A surface that mixes acidic, basic and greasy side chains poses a chemical problem: a binder must cover the hydrophobic parts without burying a charge that has no partner. Here the surface belongs to an N-acetyltransferase from Tissierellia bacterium, and the binder is an antibody Fv. All structures and binding effects below are computed, so however believable, they remain unmeasured predictions.

Target sequence: MKIESGLDMFYIGETEEEPLAKVNYRIEYEKLYIDHVFVMPQLRGQGIAADLVEAVISYAKDKELQVVPICSYAKSYLNDRI

Starting antibody: VH: QVQLLESGAELARPGASVKLSCKASGYTFTDYPMQWVRQRPGQGLEWIGAIIIIDDETRYSQKFKGKATLTADTSSSTASMQLSSLASEDSAVYYCARSHRGFQYWGQGTSVTVSS VL: DIQMTQSPSSLSASLGGKVTITCKANQDIENFLAWYQHKPGKGPRLLIYYASNLQSGISSRFSGSGSGRDYSFSISNLEPEDAATYYCLQFHGKSRTFGGGTKLEIK

Co-folded model of the target and the binder:
């Protein structure tokens, strides 16, 4: 599945208005906040949520932003990543 | 629906301090920084500073370091700004604004008048 | 701190016309730029964010462009209610800086 860039998001799907999976973020000061991760039920269990969060982490690294997890998935993922 | 309700008008003497408040509703208070902006009569908008509530960190414009002190109370969803050592140039309208792609949501403004 | 130079400080234009206002930063702000309309007795209104994105509920007569250090804002098909003061805001990194403002009069 190809990850696309949208407005303050990365997503999988034909349009960013109706994504099959997504991660929403916000940039404030020198930080990037991961607000929400969504994966359609039929796509779960394929590592898609992790791939989306890794895309955000890569983007944050390129922009020299500190990642701050807000949603529960992102908090859990980043905690286990250490 | 995001709402920012600022405290009422303040009248102060030179050298005094005032504390302005901004009560937030309609969103998760700790998730977004709160900004403070002033406009003196006949002048443009000036950024004072911000509190990054989730990290309890502050940012100040160089002009307002030592003048403004920003705090937040998560239990009441209220951001506050204390202005110290008031002078006539501190007479202005003071706004709180929540970040989101710039400053999207603004309070109604609090008038501060400093007079002898 | 990042400095913002907004030009012009004032201008006058006719109904139905077009105006353009510029903001220049003293360093690259990576499109972290917003445009505001401010009328007396009201709080500022966000028009454009990320240099070119139109805020929800705002007329498409307003537009923004630019990148790096140089940004432009335009109002087309001017209407009487466009008389206001306009500000850019840089929101890149650790600081925020408003431009000096542009007072627009409709003649």

H: and L: mark the antibody's heavy and light chains, each numbered sequentially, and unprefixed residues are the target's. The site centers on strand residues Arg26 to Glu28 and the following Tyr29–Glu30 loop. Each candidate is compared with the current lead, initially the starting antibody.

The first candidate combines H:p.His100Tyr, L:p.Glu30Met and L:p.Tyr50Asp. The original residues respectively graze Glu28, form a salt bridge with Lys63, and lie against Leu7 and Asp8, hydrogen-bonding to the latter. It comes out far behind in the prediction, with no reliable pose. An aspartate facing Asp8 may be repelled, though the swaps cannot be judged separately.

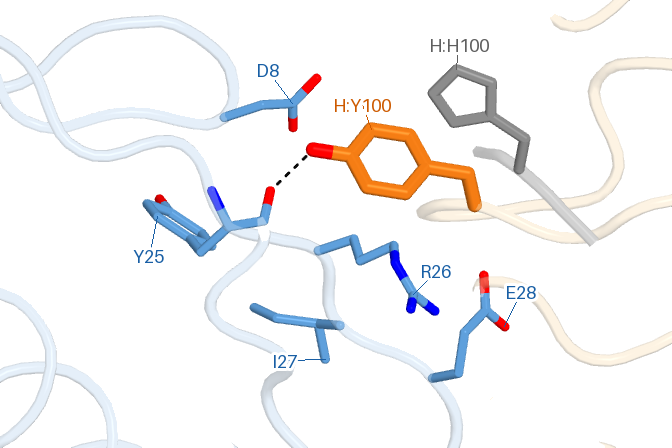
H:p.His100Tyr near Arg26, Ile27 and Glu28, with the old side chain gray, the new one orange and target residues blue. The close-ups each come from a single predicted structure, whose polar contacts are dashed; the text goes by what most predictions agree on, which may be fewer bonds.

Next come L:p.Phe32Trp, L:p.Tyr49Leu and L:p.Asn53Gln, where the phenylalanine contacts Ile27, the tyrosine contacts Leu7 and the asparagine brushes Leu7. The set is computed to be strongly unfavorable. No dependable pose emerges, perhaps because reshaping both aromatics spoils the hydrophobic fit.

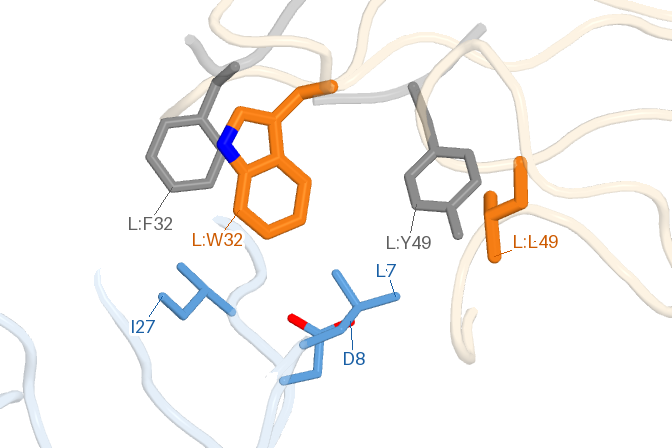
L:p.Phe32Trp and L:p.Tyr49Leu beside Leu7, Asp8 and Ile27.

H:p.Pro33Val replaces a CDR-H1 proline resting against Glu28. This candidate comes out ahead in the prediction and becomes the current lead. Valine keeps that contact, while H:Asp31 reaches Ile70, H:Ile52 reaches Lys31 and H:Ile54 trades Tyr33 for Val68. The L:Glu30 bridge to Lys63 disappears. Removing proline's ring plausibly lets the loops settle differently.

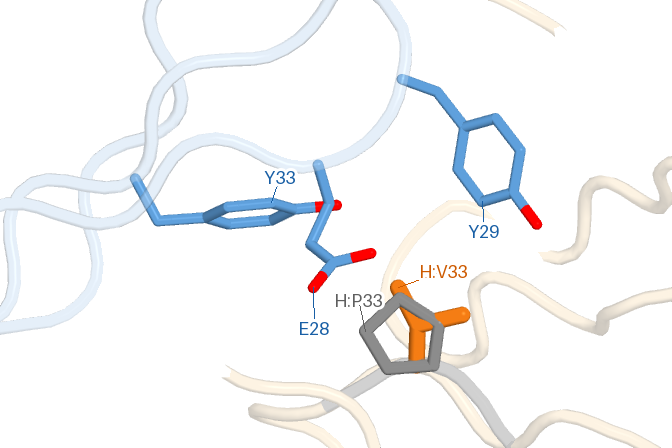
H:p.Pro33Val with Glu28, Tyr29 and Tyr33.

Another candidate joins H:p.Asp31Asn, H:p.Ile52Phe and L:p.Ser95Thr. The aspartate touches Ile70 and makes a backbone hydrogen bond to Arg26, the isoleucine meets Tyr29 and Lys31, and the serine skims Tyr29. The combination is computed to be favorable, and all three swaps carry forward. Those contacts persist, H:His100 gains a backbone hydrogen bond to Glu28, and H:Ile54 eases off Val68. Phenylalanine may cover Tyr29 and the lysine's carbon chain better, but its contribution is not isolated.

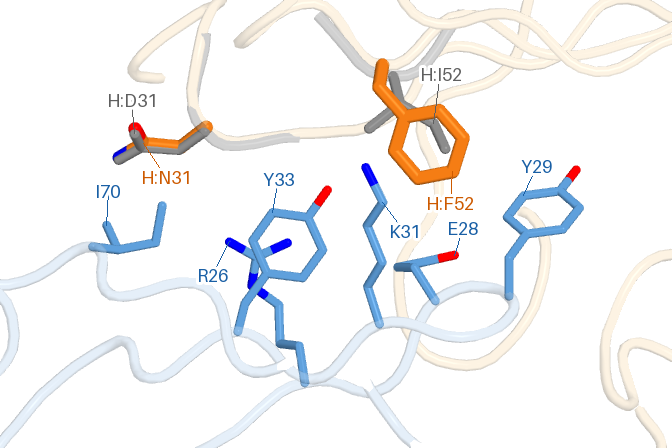
H:p.Ile52Phe and H:p.Asp31Asn amid Arg26, Tyr29, Lys31 and Ile70.

H:p.Asn31Leu, H:p.Tyr32Met and H:p.Ala50Arg alter residues that touch, in turn, Arg26 and Ile70, Arg26, and Tyr29. Together they fall far behind in the prediction and yield no trustworthy pose. Crowding of Tyr29 by arginine is one possible cause.

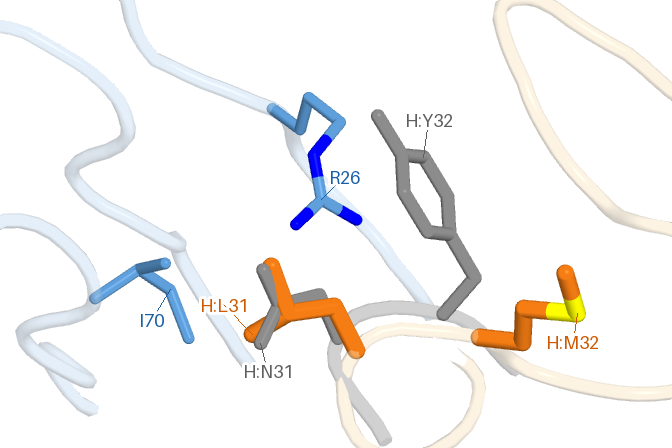
H:p.Asn31Leu and H:p.Tyr32Met near Arg26 and Ile70, laid onto the lead's pose.

H:p.Glu57Tyr removes a CDR-H2 carboxylate that pairs with Lys31 but sits near the acidic Glu30. With it come L:p.Tyr49Phe and L:p.Ser95Thr's successor, L:p.Thr95Phe, at positions now only brushing Leu7 and Tyr29. The computed effect is unfavorable. L:Phe49 settles against Leu7 and L:Phe95 stays marginal, while H:Tyr57 finds no steady partner, making the lost salt bridge a suspect.

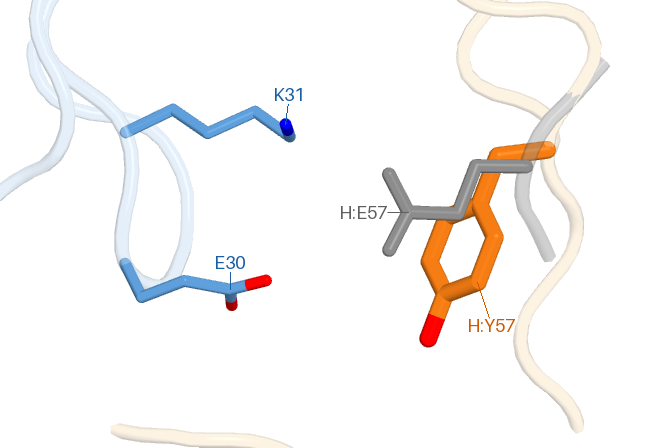
H:p.Glu57Tyr opposite Glu30 and Lys31.

H:p.Glu57Tyr alone tests that same Lys31 partner, and it comes out behind in the prediction. The tyrosine only grazes Glu30, and new contacts from H:Val33 and H:Asp55 to Tyr33 do not compensate. Pairing with Lys31 appears to be worth the nearby repulsion.

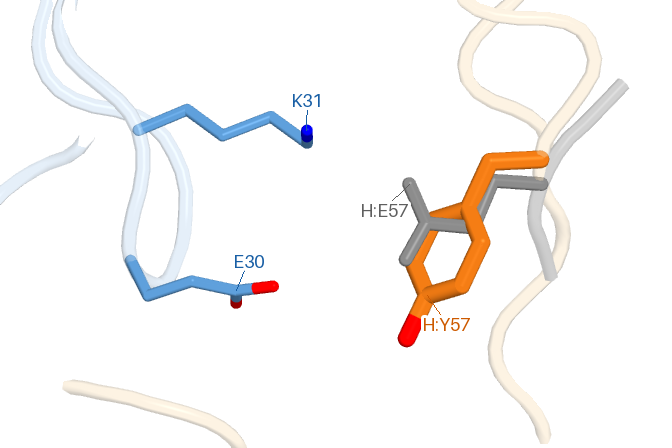
The single swap H:p.Glu57Tyr with Glu30 and Lys31.

The next candidate carries H:p.Val33Leu, H:p.Ser99His and H:p.Arg101Val. The valine contacts Glu28, the serine hydrogen-bonds to it, and the arginine lies along Leu7 while pairing with Asp8. The result is computed to be highly unfavorable, and the pose is uncertain. Extra bulk around Glu28 or the missing positive charge could be responsible.

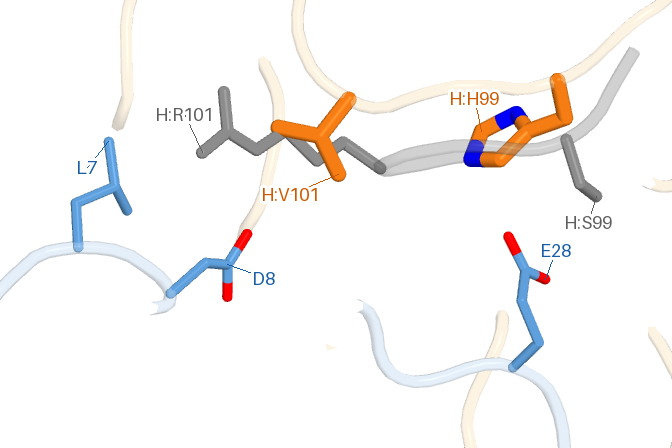
H:p.Arg101Val and H:p.Ser99His near Leu7, Asp8 and Glu28, laid onto the lead's pose.

H:p.Phe52Tyr adds a hydroxyl to the CDR-H2 ring that contacts Tyr29 and Lys31. In the prediction it lands far behind. The ring keeps both contacts and gains a hydrogen bond to Glu30, and H:Ser99 presses against Glu28, so the contacts do not explain the drop. Stripping water from the hydroxyl might cost more than its bond repays.

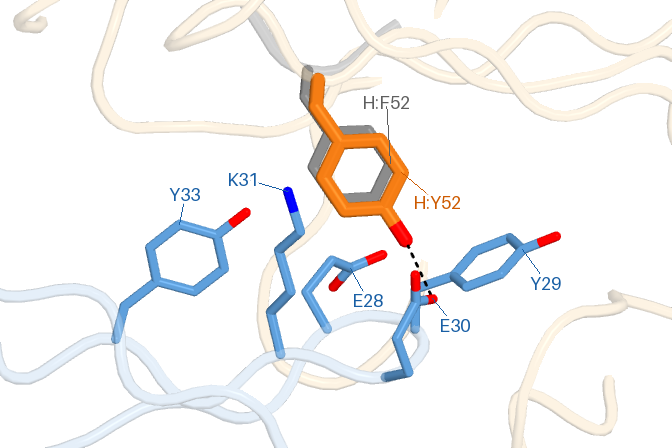
H:p.Phe52Tyr among Glu28, Tyr29, Glu30, Lys31 and Tyr33.

H:p.Tyr32His, H:p.Arg59Ala and L:p.Tyr49Phe follow. H:Tyr32 leans on Arg26, H:Arg59 covers Tyr29 and pairs with Glu30 despite nearby Lys31, and L:Tyr49 skims Leu7. This set is computed to be strongly unfavorable. Histidine adds a hydrogen bond to Arg26, phenylalanine contacts Leu7, and the light chain regains contacts with Lys63 and Glu30. Alanine, however, hardly reaches Tyr29 and cannot pair with Glu30, which may outweigh those gains.

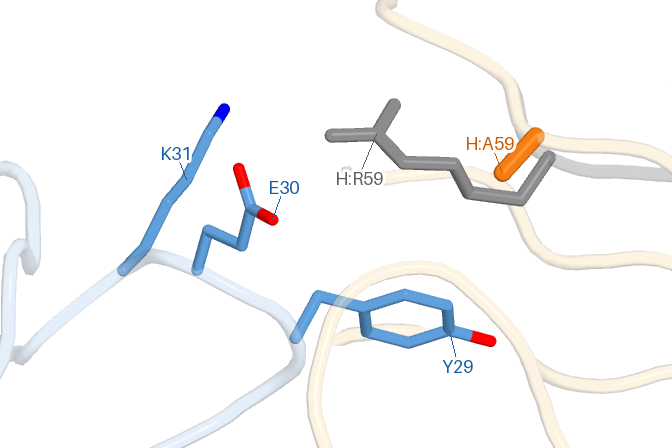
H:p.Arg59Ala facing Tyr29, Glu30 and Lys31.

H:p.Asn31Leu by itself changes the residue that touches Ile70 and hydrogen-bonds to Arg26. It comes out about level in the prediction, so the current lead stays. Both contacts survive, and L:Glu30 pairs with Lys63 again. A bond made through the backbone probably depends little on the side chain.

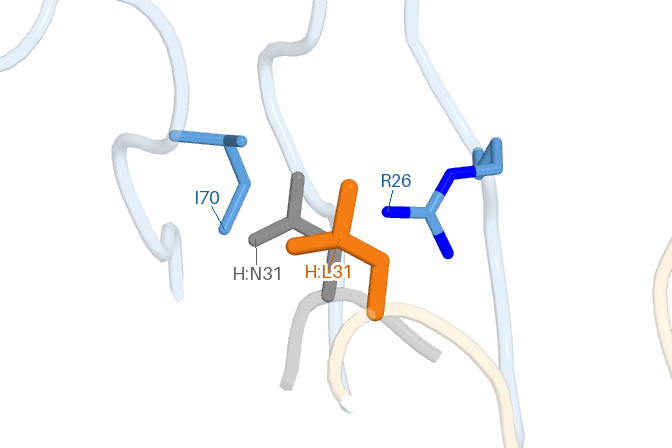
H:p.Asn31Leu next to Arg26 and Ile70.

H:p.Gln35Trp replaces a CDR-H1 hydrogen-bond partner of Tyr29. The swap is computed to be very unfavorable and leaves no credible pose. The large indole probably both breaks the bond and takes space that Tyr29 needs.

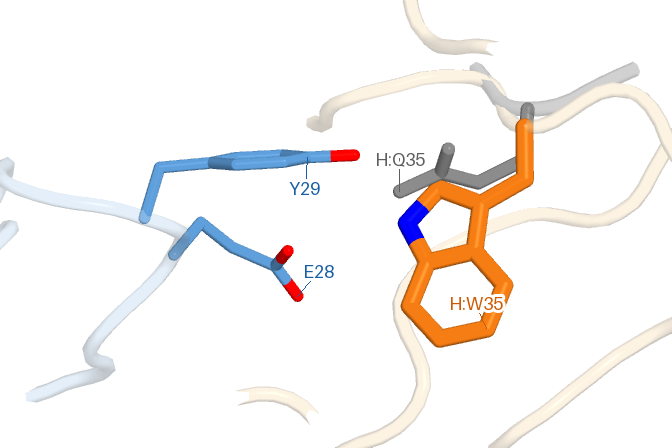
H:p.Gln35Trp beside Glu28 and Tyr29.

Another candidate combines H:p.Tyr32Arg, at the Arg26 contact, with H:p.Arg59Gln and L:p.Arg96Lys. Both original arginines flank Tyr29, and H:Arg59 also pairs with Glu30. It trails far behind in the prediction, without a settled pose. Setting a positive charge against Arg26 or disturbing the cover over Tyr29 could each contribute.

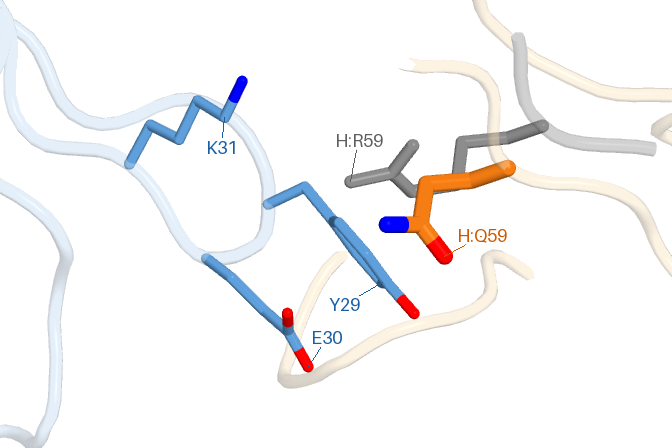
H:p.Arg59Gln near Tyr29, Glu30 and Lys31.

H:p.Ala50Arg, now alone, enlarges the small CDR-H2 residue lying against Tyr29. Its computed effect is severely unfavorable, and no reliable pose remains. There is likely no room for a long, charged side chain, and this swap could by itself account for the earlier result with H:Leu31 and H:Met32.

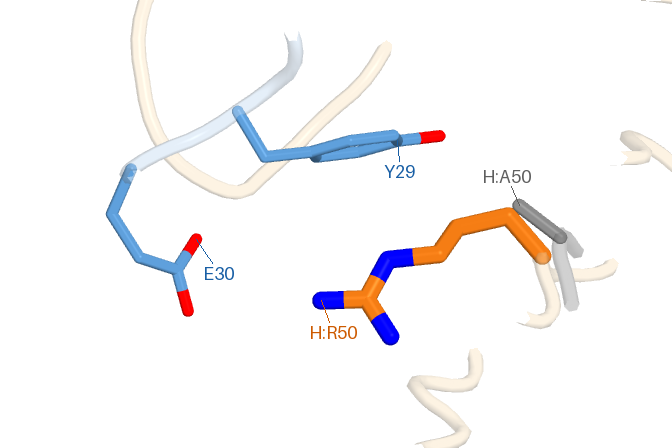
H:p.Ala50Arg with Tyr29 and Glu30.

H:p.Ile54Val shortens a CDR-H2 side chain that lightly touches Val68 and Ile70. The candidate comes out behind in the prediction. Valine makes no steady contact, suggesting that even this glancing hydrophobic reach helps.

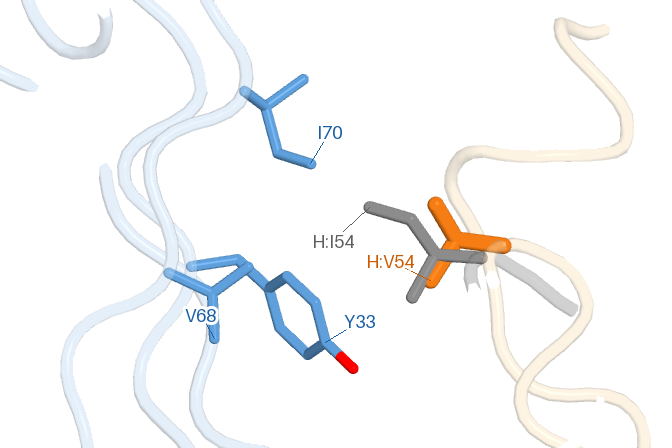
H:p.Ile54Val near Tyr33, Val68 and Ile70.

H:p.Phe52Ala, H:p.Arg101Gly and L:p.Gly93Arg replace the ring on Tyr29 and Lys31, the partner of Leu7 and Asp8, and a glycine skimming Tyr29. The trio is computed to be strongly unfavorable, with no convincing pose. Losing two large contact residues is a plausible cause, though the added arginine may also interfere.

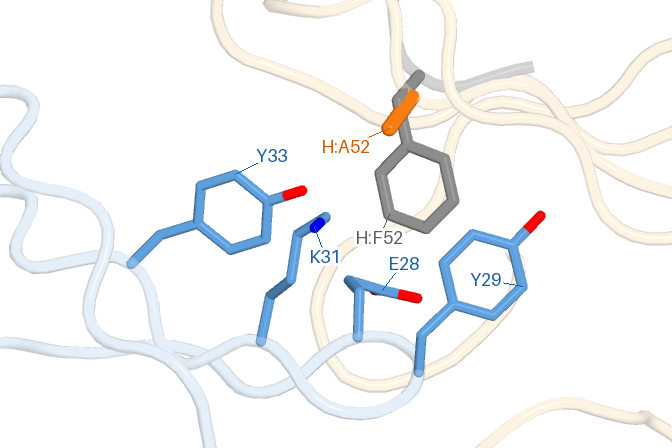
H:p.Phe52Ala with Glu28, Tyr29, Lys31 and Tyr33.

H:p.Phe52Trp enlarges the ring that meets Tyr29 and Lys31. This comes out far behind in the prediction. Tryptophan keeps Tyr29 and hydrogen-bonds to Tyr33 but leaves Lys31, while H:Asp55 loses its Lys31 salt bridge and H:Val33 loses Glu28. Taken with the tyrosine result, this suggests the space suits nothing larger or more polar than phenylalanine.

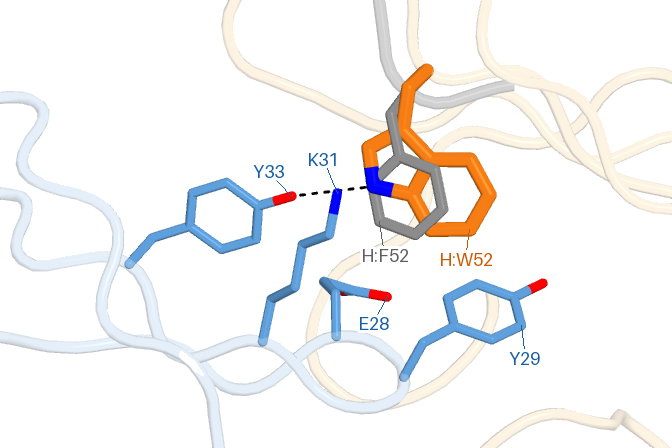
H:p.Phe52Trp among Glu28, Tyr29, Lys31 and Tyr33.

H:p.His100Glu and H:p.Arg101Lys, both in CDR-H3, accompany L:p.Thr95Tyr. The histidine contacts Arg26 and makes a backbone hydrogen bond to Glu28, the arginine engages Leu7 and Asp8, and the threonine brushes Tyr29. The combination is computed to be highly unfavorable. Glutamate keeps Arg26 but loses the hydrogen bond, lysine only grazes Asp8, and tyrosine has no steady contact. Keeping a positive charge at H:101 may not be enough without arginine's reach and shape.

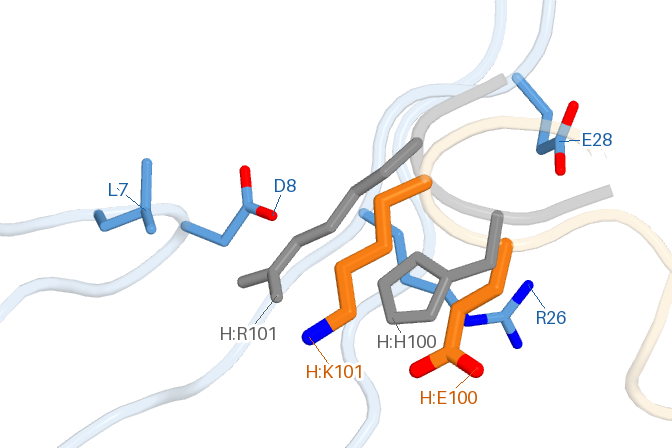
H:p.His100Glu and H:p.Arg101Lys near Leu7, Asp8, Arg26 and Glu28.

The best design overall carries H:p.Asp31Asn, H:p.Pro33Val, H:p.Ile52Phe and L:p.Ser95Thr. It comes out far ahead of the starting antibody in the prediction, and its interface is modelled with confidence.

Final antibody: VH: QVQLLESGAELARPGASVKLSCKASGYTFTNYVMQWVRQRPGQGLEWIGAIFIIDDETRYSQKFKGKATLTADTSSSTASMQLSSLASEDSAVYYCARSHRGFQYWGQGTSVTVSS VL: DIQMTQSPSSLSASLGGKVTITCKANQDIENFLAWYQHKPGKGPRLLIYYASNLQSGISSRFSGSGSGRDYSFSISNLEPEDAATYYCLQFHGKTRTFGGGTKLEIK

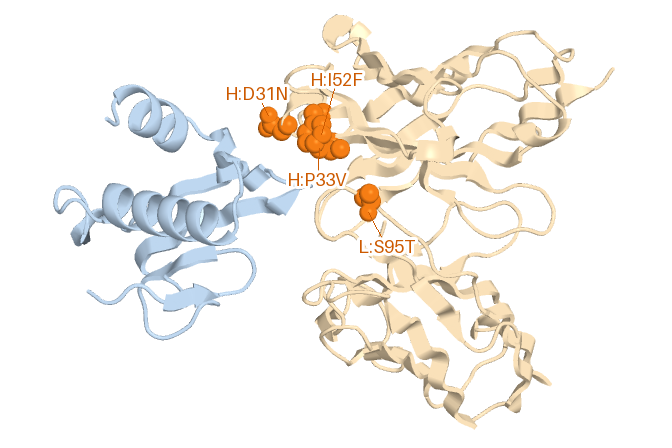
The final complex, with the target pale blue, the binder pale orange and side chains that differ from the start as orange spheres.

For this target, the predictions favor a close enclosure around Tyr29: a small H:Ala50, a hydrogen-bonding H:Gln35 and an unsubstituted ring at H:Phe52, alongside H:Trp47, H:Arg59 and L:Arg96. They favor valine over proline at H:33 beside Glu28, an acidic H:Glu57 working with H:Asp55 at Lys31, and isoleucine's reach at H:54. H:31 accepts either asparagine or leucine.

Evidence from combined swaps, which is less direct, supports keeping H:Arg59 for Glu30, H:Arg101 and L:Tyr50 for Leu7 and Asp8, L:Phe32 for Ile27, and H:Tyr32, H:Ser99 and H:His100 along Arg26 and Glu28. The changes the predictions argue against are crowding Tyr29, giving up the heavy chain's salt bridges, and enlarging H:Phe52, even when that adds a hydrogen bond.